# Substitutions in a minibinder against a Zoogloea DUF1845 domain-containing protein

## The starting design

The starting design was a 94-residue minibinder against a DUF1845 domain-containing protein from Zoogloea, whose sequence here may cover just one domain.

Target sequence: MNQHEGSARPANRPQRGTRITRTLDLANPRLIGVWKWNFGEVSRRLYEICVFAPTVLREAYPLDELQHLKAYIEQQALKVENMIDWTRSQFDATGLQEGEPGWMEALSADIRTPLAGAYADLFVRADLAIRLLDALWVQQALTDAGHEERTTAMRRAPLKILGETRKAHARCQNSIQALYRQRESSGLL

Starting binder sequence: MKKKLTLEEALEILEEYLIDIPKDAPKAEFYKQVEKLIDKIGEEEDDPEIAEILKKVLKKFVKKNKKDGKKDPKYIWNKFYENAEDLLEEELEE

Structure prediction before any mutation:
Amino acid sequence: MNQHEGSARPANRPQRGTRITRTLDLANPRLIGVWKWNFGEVSRRLYEICVFAPTVLREAYPLDELQHLKAYIEQQALKVENMIDWTRSQFDATGLQEGEPGWMEALSADIRTPLAGAYADLFVRADLAIRLLDALWVQQALTDAGHEERTTAMRRAPLKILGETRKAHARCQNSIQALYRQRESSGLL
Amino acid sequence: MKKKLTLEEALEILEEYLIDIPKDAPKAEFYKQVEKLIDKIGEEEDDPEIAEILKKVLKKFVKKNKKDGKKDPKYIWNKFYENAEDLLEEELEE
Repeated sequence: MNQHEGSARPANRPQRGTRITRTLDLANPRLIGVWKWNFGEVSRRLYEICVFAPTVLREAYPLDELQHLKAYIEQQALKVENMIDWTRSQFDATGLQEGEPGWMEALSADIRTPLAGAYADLFVRADLAIRLLDALWVQQALTDAGHEERTTAMRRAPLKILGETRKAHARCQNSIQALYRQRESSGLL
Repeated sequence: MKKKLTLEEALEILEEYLIDIPKDAPKAEFYKQVEKLIDKIGEEEDDPEIAEILKKVLKKFVKKNKKDGKKDPKYIWNKFYENAEDLLEEELEE
């Protein structure tokens, strides 16, 4: 799927650079579904933001947009880590068992940027947070409402990053299009 | 009694539920399922106004993209997401 910006841009470009293939194990069915629908898109957009756009834009590259995206991803990761820490403190205070997952699905991730790696890690950590929340809920240490609110927040963190990645990607593409239009007008392509 | 949703918040919630739609669903079935999810969100979030807004935006989108031959649900959703604010603005200006 490489047809987002059509006529004003050069044709599709190969994804260059090193690829690391990882295996991830997830238990939560909703996170598995979100992964299957979205990881490839986010990884591709991050490559275009972090690798492709800088090579085209050079000095015109919107570095502040990249820094904002990095900070946003870190913010979502921190929310997940804070939830894990909170659940661990509840287990320590109560002596309850953390439990074990019943079944996990192995998923493959092709990583081409550090931010794609961070996104994959977010899934693994959000999945852990949900399992810990489930263990508290099963042992009656969380209300139904408290469990639902917290697990919903964990499931939505990857979607918030998806949305922010789309925004950053669009800004990079707009900058690329503006550069090409400028070069065409001045004859400097 | 929840706080009213913005368009962006509603689209985020919708996107969470899209995974329930098969990736190979026909275009007409995909639209039908999205409309059902919009109604579900309106009920679960106690925000019938956002559900009505999203259905109007979806209807405009379907009409404007009737001749688009692409059938992939992920492609269709991305296009809808990208156009949703503009379609809402058109609806409000009428």

All structures and effects on binding described here were computed, and none was measured.

The binder lay with helices 1 and 4 against a helical target surface rich in arginine and lysine. Along helix 1, its acidic residues formed salt bridges with the target: E8 with K167, E12 with K160, E15 with R166, E16 with R155 and R156, and D20 with R30. Binder residues L18 and I19 rested on the target's W37. From helix 4, K74 reached the target's W37, N38 and E41, while N78 and Y81 met its R166.

Each variant was built from the best design so far, called the reference, and compared with it. Substitutions always refer to binder residues.

## P73A

P73, in helix 4, only grazed the target's W37. Replacing it with alanine was predicted to be helpful, and the variant became the reference.

A73 touched W37 just as lightly, but binder N78 gained a hydrogen bond to the target's E41. Alanine frees the backbone from proline's ring constraint, so helix 4 may have settled a little differently against the target.

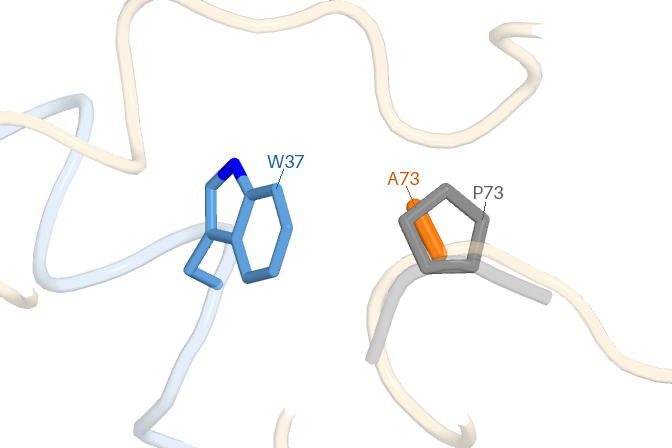
P73A beside target W37, with the old side chain in gray, the new one in orange and target residues in blue, as in all the close-ups. Dashes in these pictures mark polar contacts in a single prediction; the description keeps to bonds found in a majority of the models.

## I19P

I19, in helix 1, lay against the target's R30, G33, V34 and W37. With proline in its place, computed binding went up, and I19P was carried forward.

P19 retained only the contacts with G33 and W37. Binder A73 now packed against W37, and binder E16 traded its backbone hydrogen bond to the target's R30 for a packing contact. Proline rings stack well on tryptophan, and near the end of a helix a proline can fix the backbone at little cost. A snugger fit around W37 may have outweighed the lost contacts.

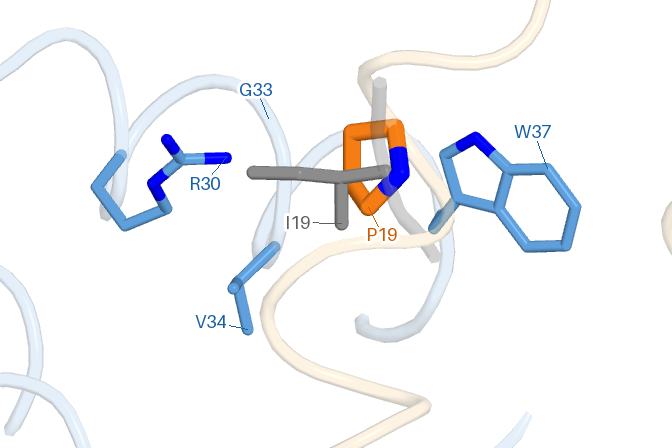
I19P with target residues R30, G33, V34 and W37.

## N78V

N78, in helix 4, hydrogen-bonded to the target's E41 and R166. Predicted affinity decreased sharply when it became valine, and the reference stood.

The variant could not be placed on the target with confidence, so its contacts were unknown. Valine cannot make either hydrogen bond, and their loss may have mattered in this particular background.

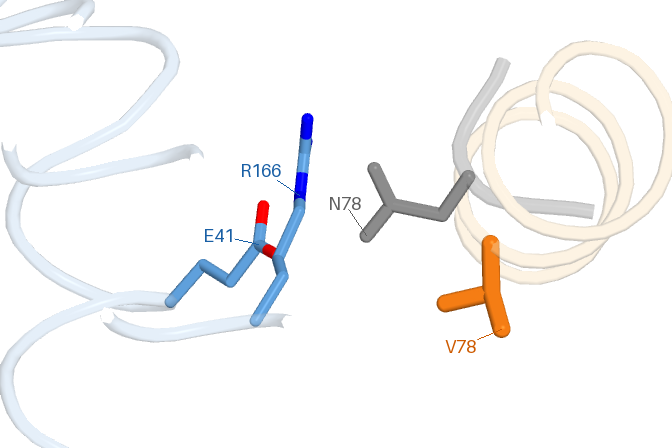
N78V laid onto the reference pose, with target residues E41 and R166.

## E15S

E15, in helix 1, lay across the target's L159 and L162 and formed a salt bridge with R166. The serine variant was expected to be a much weaker binder and was set aside.

S15 merely brushed the target's V34, L159 and L162. Binder K74 lost its contacts with the target's N38 and E41, although binder W77 came to rest on the target's W37. Glutamate probably did two jobs here, covering the leucines with its carbon chain and pairing with the arginine at its tip. Serine is short and uncharged, and suits neither.

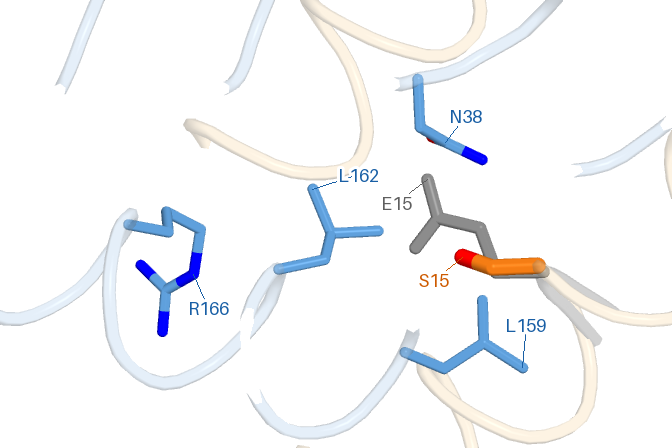
E15S with target residues N38, L159, L162 and R166.

## I76L

I76, in helix 4, had no consistent contact with the target. Changing it to leucine was predicted to be harmful, so the isoleucine stayed.

L76 made no lasting contact either, and the interface offered no explanation. The different branching may have altered packing within the binder.

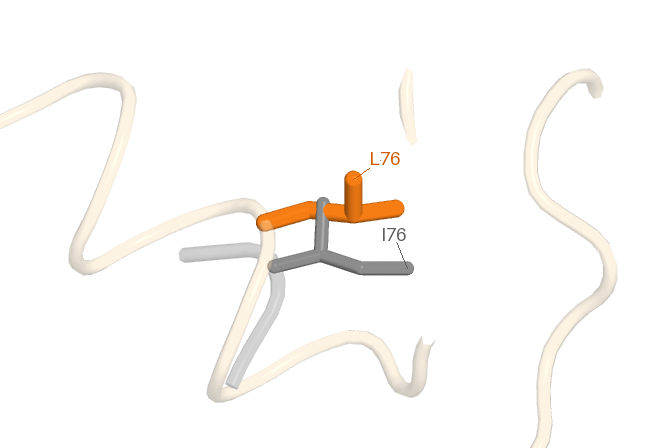
I76L, with no target residue near enough to be drawn.

## L18K

L18, in helix 1, packed against the target's W37. With lysine there, computed binding fell steeply, and the substitution was dropped.

No reliable binding position emerged. Lysine would replace a branched hydrophobic partner for the tryptophan and bring positive charge toward an already basic surface. Either change could account for the loss.

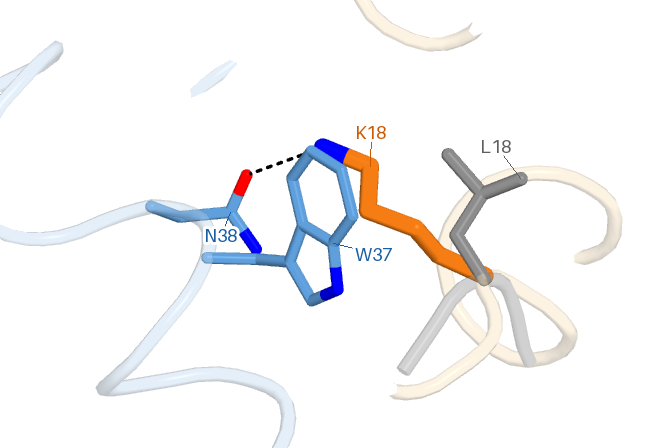
L18K with target residues W37 and N38.

## E16G

E16, in helix 1, formed salt bridges with the target's R155 and R156 and packed against R30, R156 and L159. Substituting glycine was predicted to be very harmful, and the reference was unchanged.

The binder shifted on the target, leaving G16 in faint contact with L159. Binder E12 gained packing on the target's K160, but A73 lost its packing on the target's W37 and K74 its packing on E41. Removing the carboxylate probably released an anchor among the arginines, and glycine may also have loosened the helix.

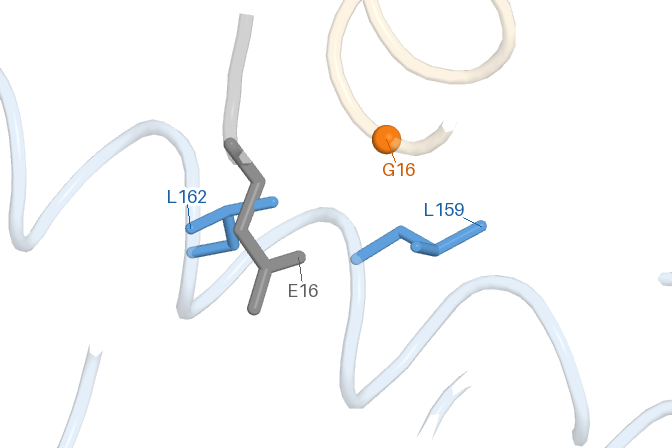
E16G with target residues L159 and L162, the reference binder laid onto the variant's pose.

## E12D and E82Y

E12, in helix 1, formed a salt bridge with the target's K160, and E82, in helix 4, formed one with R45. Changing them together to aspartate and tyrosine greatly decreased predicted affinity. Neither substitution was kept.

The model gave no dependable pose. Aspartate keeps the charge but has less reach, while tyrosine gives up the charge altogether. Both salt bridges may have suffered, and the effects could not be separated.

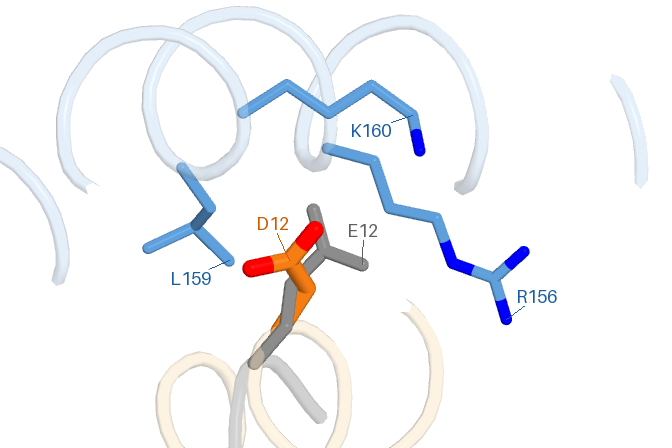
E12D with target residues R156, L159 and K160.

## N78V and L88F

N78 still hydrogen-bonded to the target's E41 and R166, while L88, farther along helix 4, had no persistent target contact. The variant with valine at 78 and phenylalanine at 88 was expected to be a stronger binder, and it became the reference with both substitutions.

V78 only skimmed the target's E41, R45 and R166, and F88 made no stable contact. On helix 1, binder E12 gained packing against the target's R156 and K160.

N78V alone had been predicted to be very harmful on the same reference, so adding L88F reversed the outcome, and the N78 hydrogen bonds were evidently dispensable in this setting. The contacts did not explain how, though phenylalanine may have adjusted the packing of the binder's helices. L88F was not tried alone, so whether V78 contributed anything remained open.

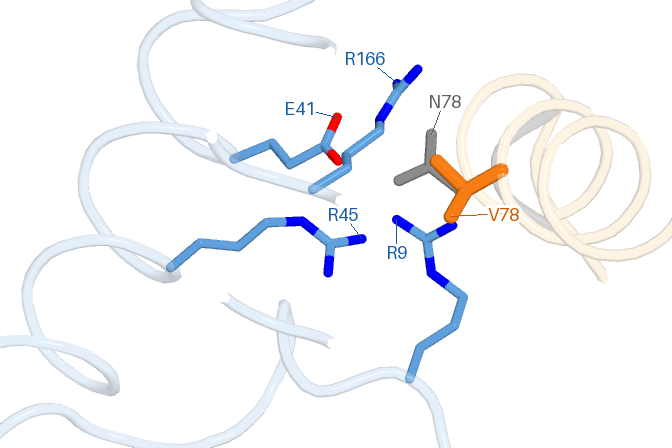
N78V with target residues R9, E41, R45 and R166.

## I13V and D20P

In helix 1, I13 lightly touched the target's R156, and D20 formed a salt bridge with R30. With valine at 13 and proline at 20, computed binding dropped a long way, and the pair was discarded.

The variant's placement was uncertain. Proline would remove the charge facing R30 and stiffen the backbone directly after P19, while the smaller valine might weaken packing around helix 1. Neither change was tested alone.

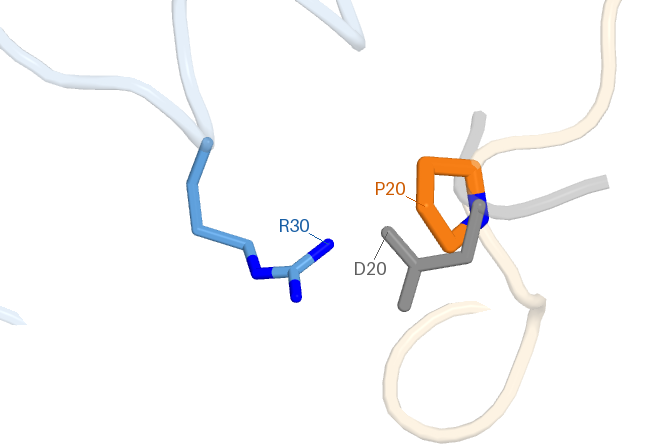
D20P laid onto the reference pose, with target residue R30.

## D20P and I21P

This variant put proline at both D20, the partner of the target's R30, and I21, a loop residue that grazed the target's W37. The combination was predicted to be strongly harmful and was not adopted.

Again there was no trustworthy pose. Consecutive prolines from 19 to 22 would severely restrict the backbone leaving helix 1. D20P was common to this variant and the preceding one, which made it a suspect without isolating its effect.

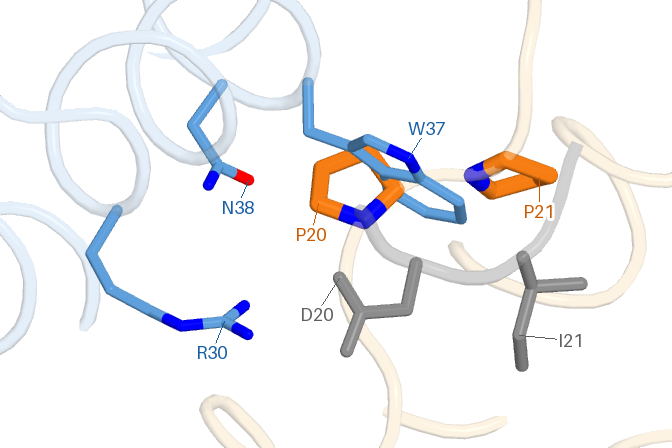
D20P and I21P laid onto the reference pose, with target residues R30, W37 and N38.

## Y75K

Y75, in helix 4, made no sustained contact with the target. With lysine in that position the design was expected to be a far weaker binder, and the reference remained.

The model could not settle on a binding position, and no lost contact accounted for that. The aromatic ring may have supported the binder's fold, or added positive charge may have been unfavorable near this basic target.

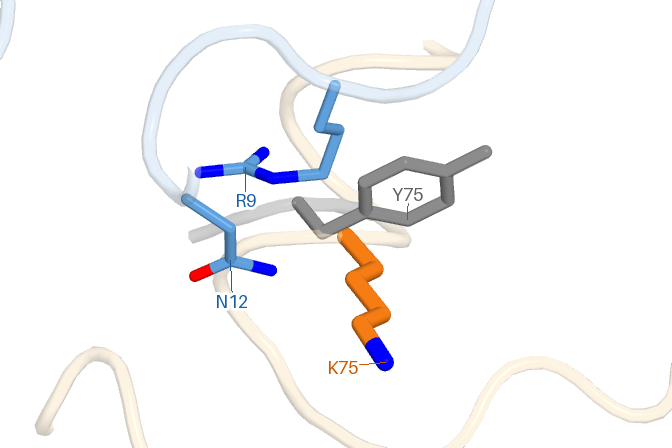
Y75K laid onto the reference pose, with target residues R9 and N12.

## Y75R

The same tyrosine, without a regular target partner, was changed to arginine. Predicted affinity decreased by a large margin, and Y75 was retained.

This variant also lacked a credible pose. Arginine and lysine both remove the ring and add positive charge, so the two results could not distinguish those explanations.

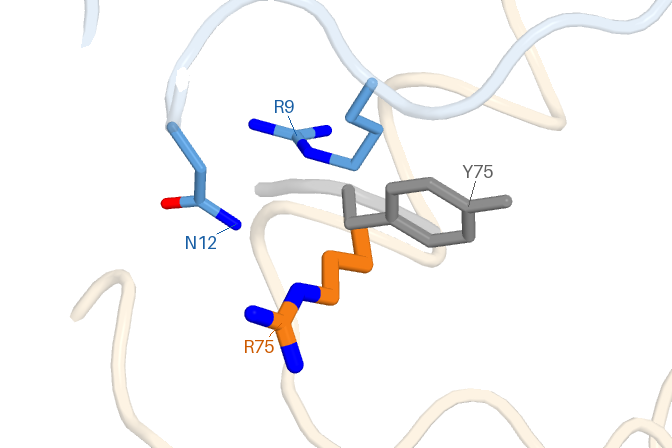
Y75R laid onto the reference pose, with target residues R9 and N12.

## E12D and E16L

E12 packed against the target's R156, L159 and K160 and formed a salt bridge with K160. E16 packed against the target's R30 and L159 and paired with R155 and R156. With aspartate at 12 and leucine at 16, computed binding went down substantially, and the reference held.

D12 barely reached its former partners. L16 packed against the target's R30, R155 and L159, but the salt bridges at both positions were gone, as was that between binder E8 and target K167. Hydrophobic contact apparently could not replace these charge pairs, although each substitution's share of the loss was unknown.

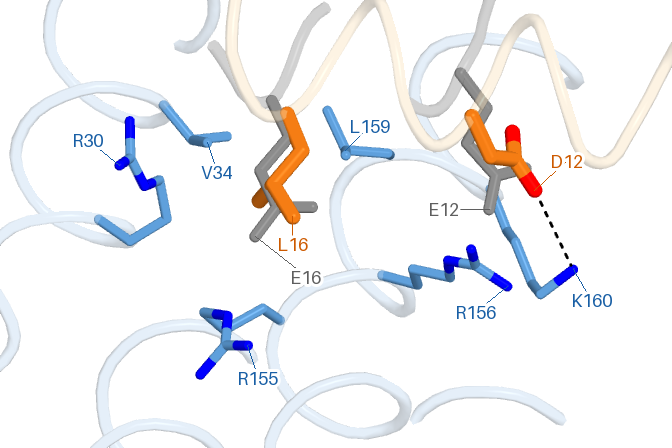
E12D and E16L with target residues R30, V34, R155, R156, L159 and K160.

## E16Q

E16, lying against the target's R30 and L159 and paired with R155 and R156, was changed to glutamine. This was predicted to be highly harmful, and the glutamate was kept.

No convincing pose was found. Glutamine has nearly the same size and shape as glutamate but is neutral. Together with the glycine and leucine variants, this suggested that the negative charge itself mattered at position 16.

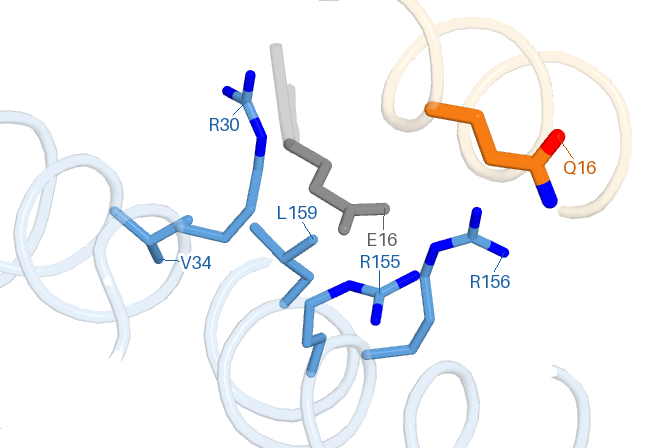
E16Q laid onto the reference pose, with target residues R30, V34, R155, R156 and L159.

## The resulting design

The best design overall carried I19P, P73A, N78V and L88F. It was expected to be a much stronger binder than the starting design, and its interface was predicted with confidence.

Final binder sequence: MKKKLTLEEALEILEEYLPDIPKDAPKAEFYKQVEKLIDKIGEEEDDPEIAEILKKVLKKFVKKNKKDGKKDAKYIWVKFYENAEDLFEEELEE

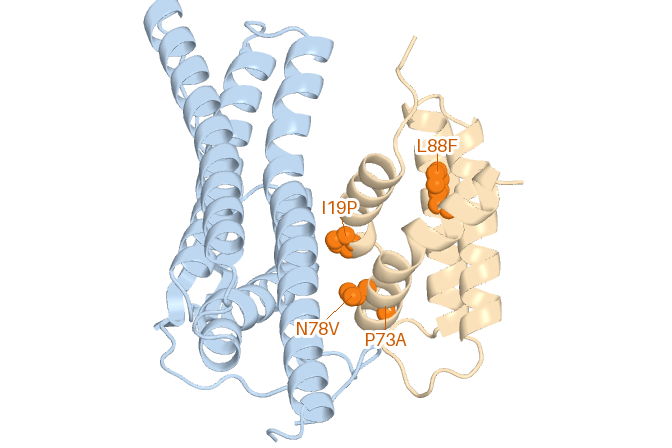
The whole final complex, with the target in pale blue, the binder in pale orange and side chains that differ from the start as orange spheres.

## What this target wants from a binder

The predictions favored an acidic face on helix 1. The clearest evidence was for glutamate at 16, facing the target's R155 and R156, and at 15, crossing its L159 and L162 to reach R166. Binder E8, E12, D20 and E82 added salt bridges to the target's K167, K160, R30 and R45, respectively, though none was tested alone.

Around the target's W37, the predictions favored nonpolar side chains: leucine at 18, proline at 19 and alanine at 73. In the final model, binder K23 and K74 also lay against that tryptophan, with K74 hydrogen-bonding to the target's N38 and pairing with E41. Binder Y17 and Y81 packed against the target's R30 and R166. Away from steady target contact, tyrosine at 75 and isoleucine at 76 were preferred over the replacements tried, and valine at 78 was favored only alongside phenylalanine at 88.

The predictions argued against shortening or neutralizing the glutamates at 15 and 16, placing lysine at 18, or placing either lysine or arginine at 75. D20P and E12D also warrant caution, although each was tried only together with another substitution.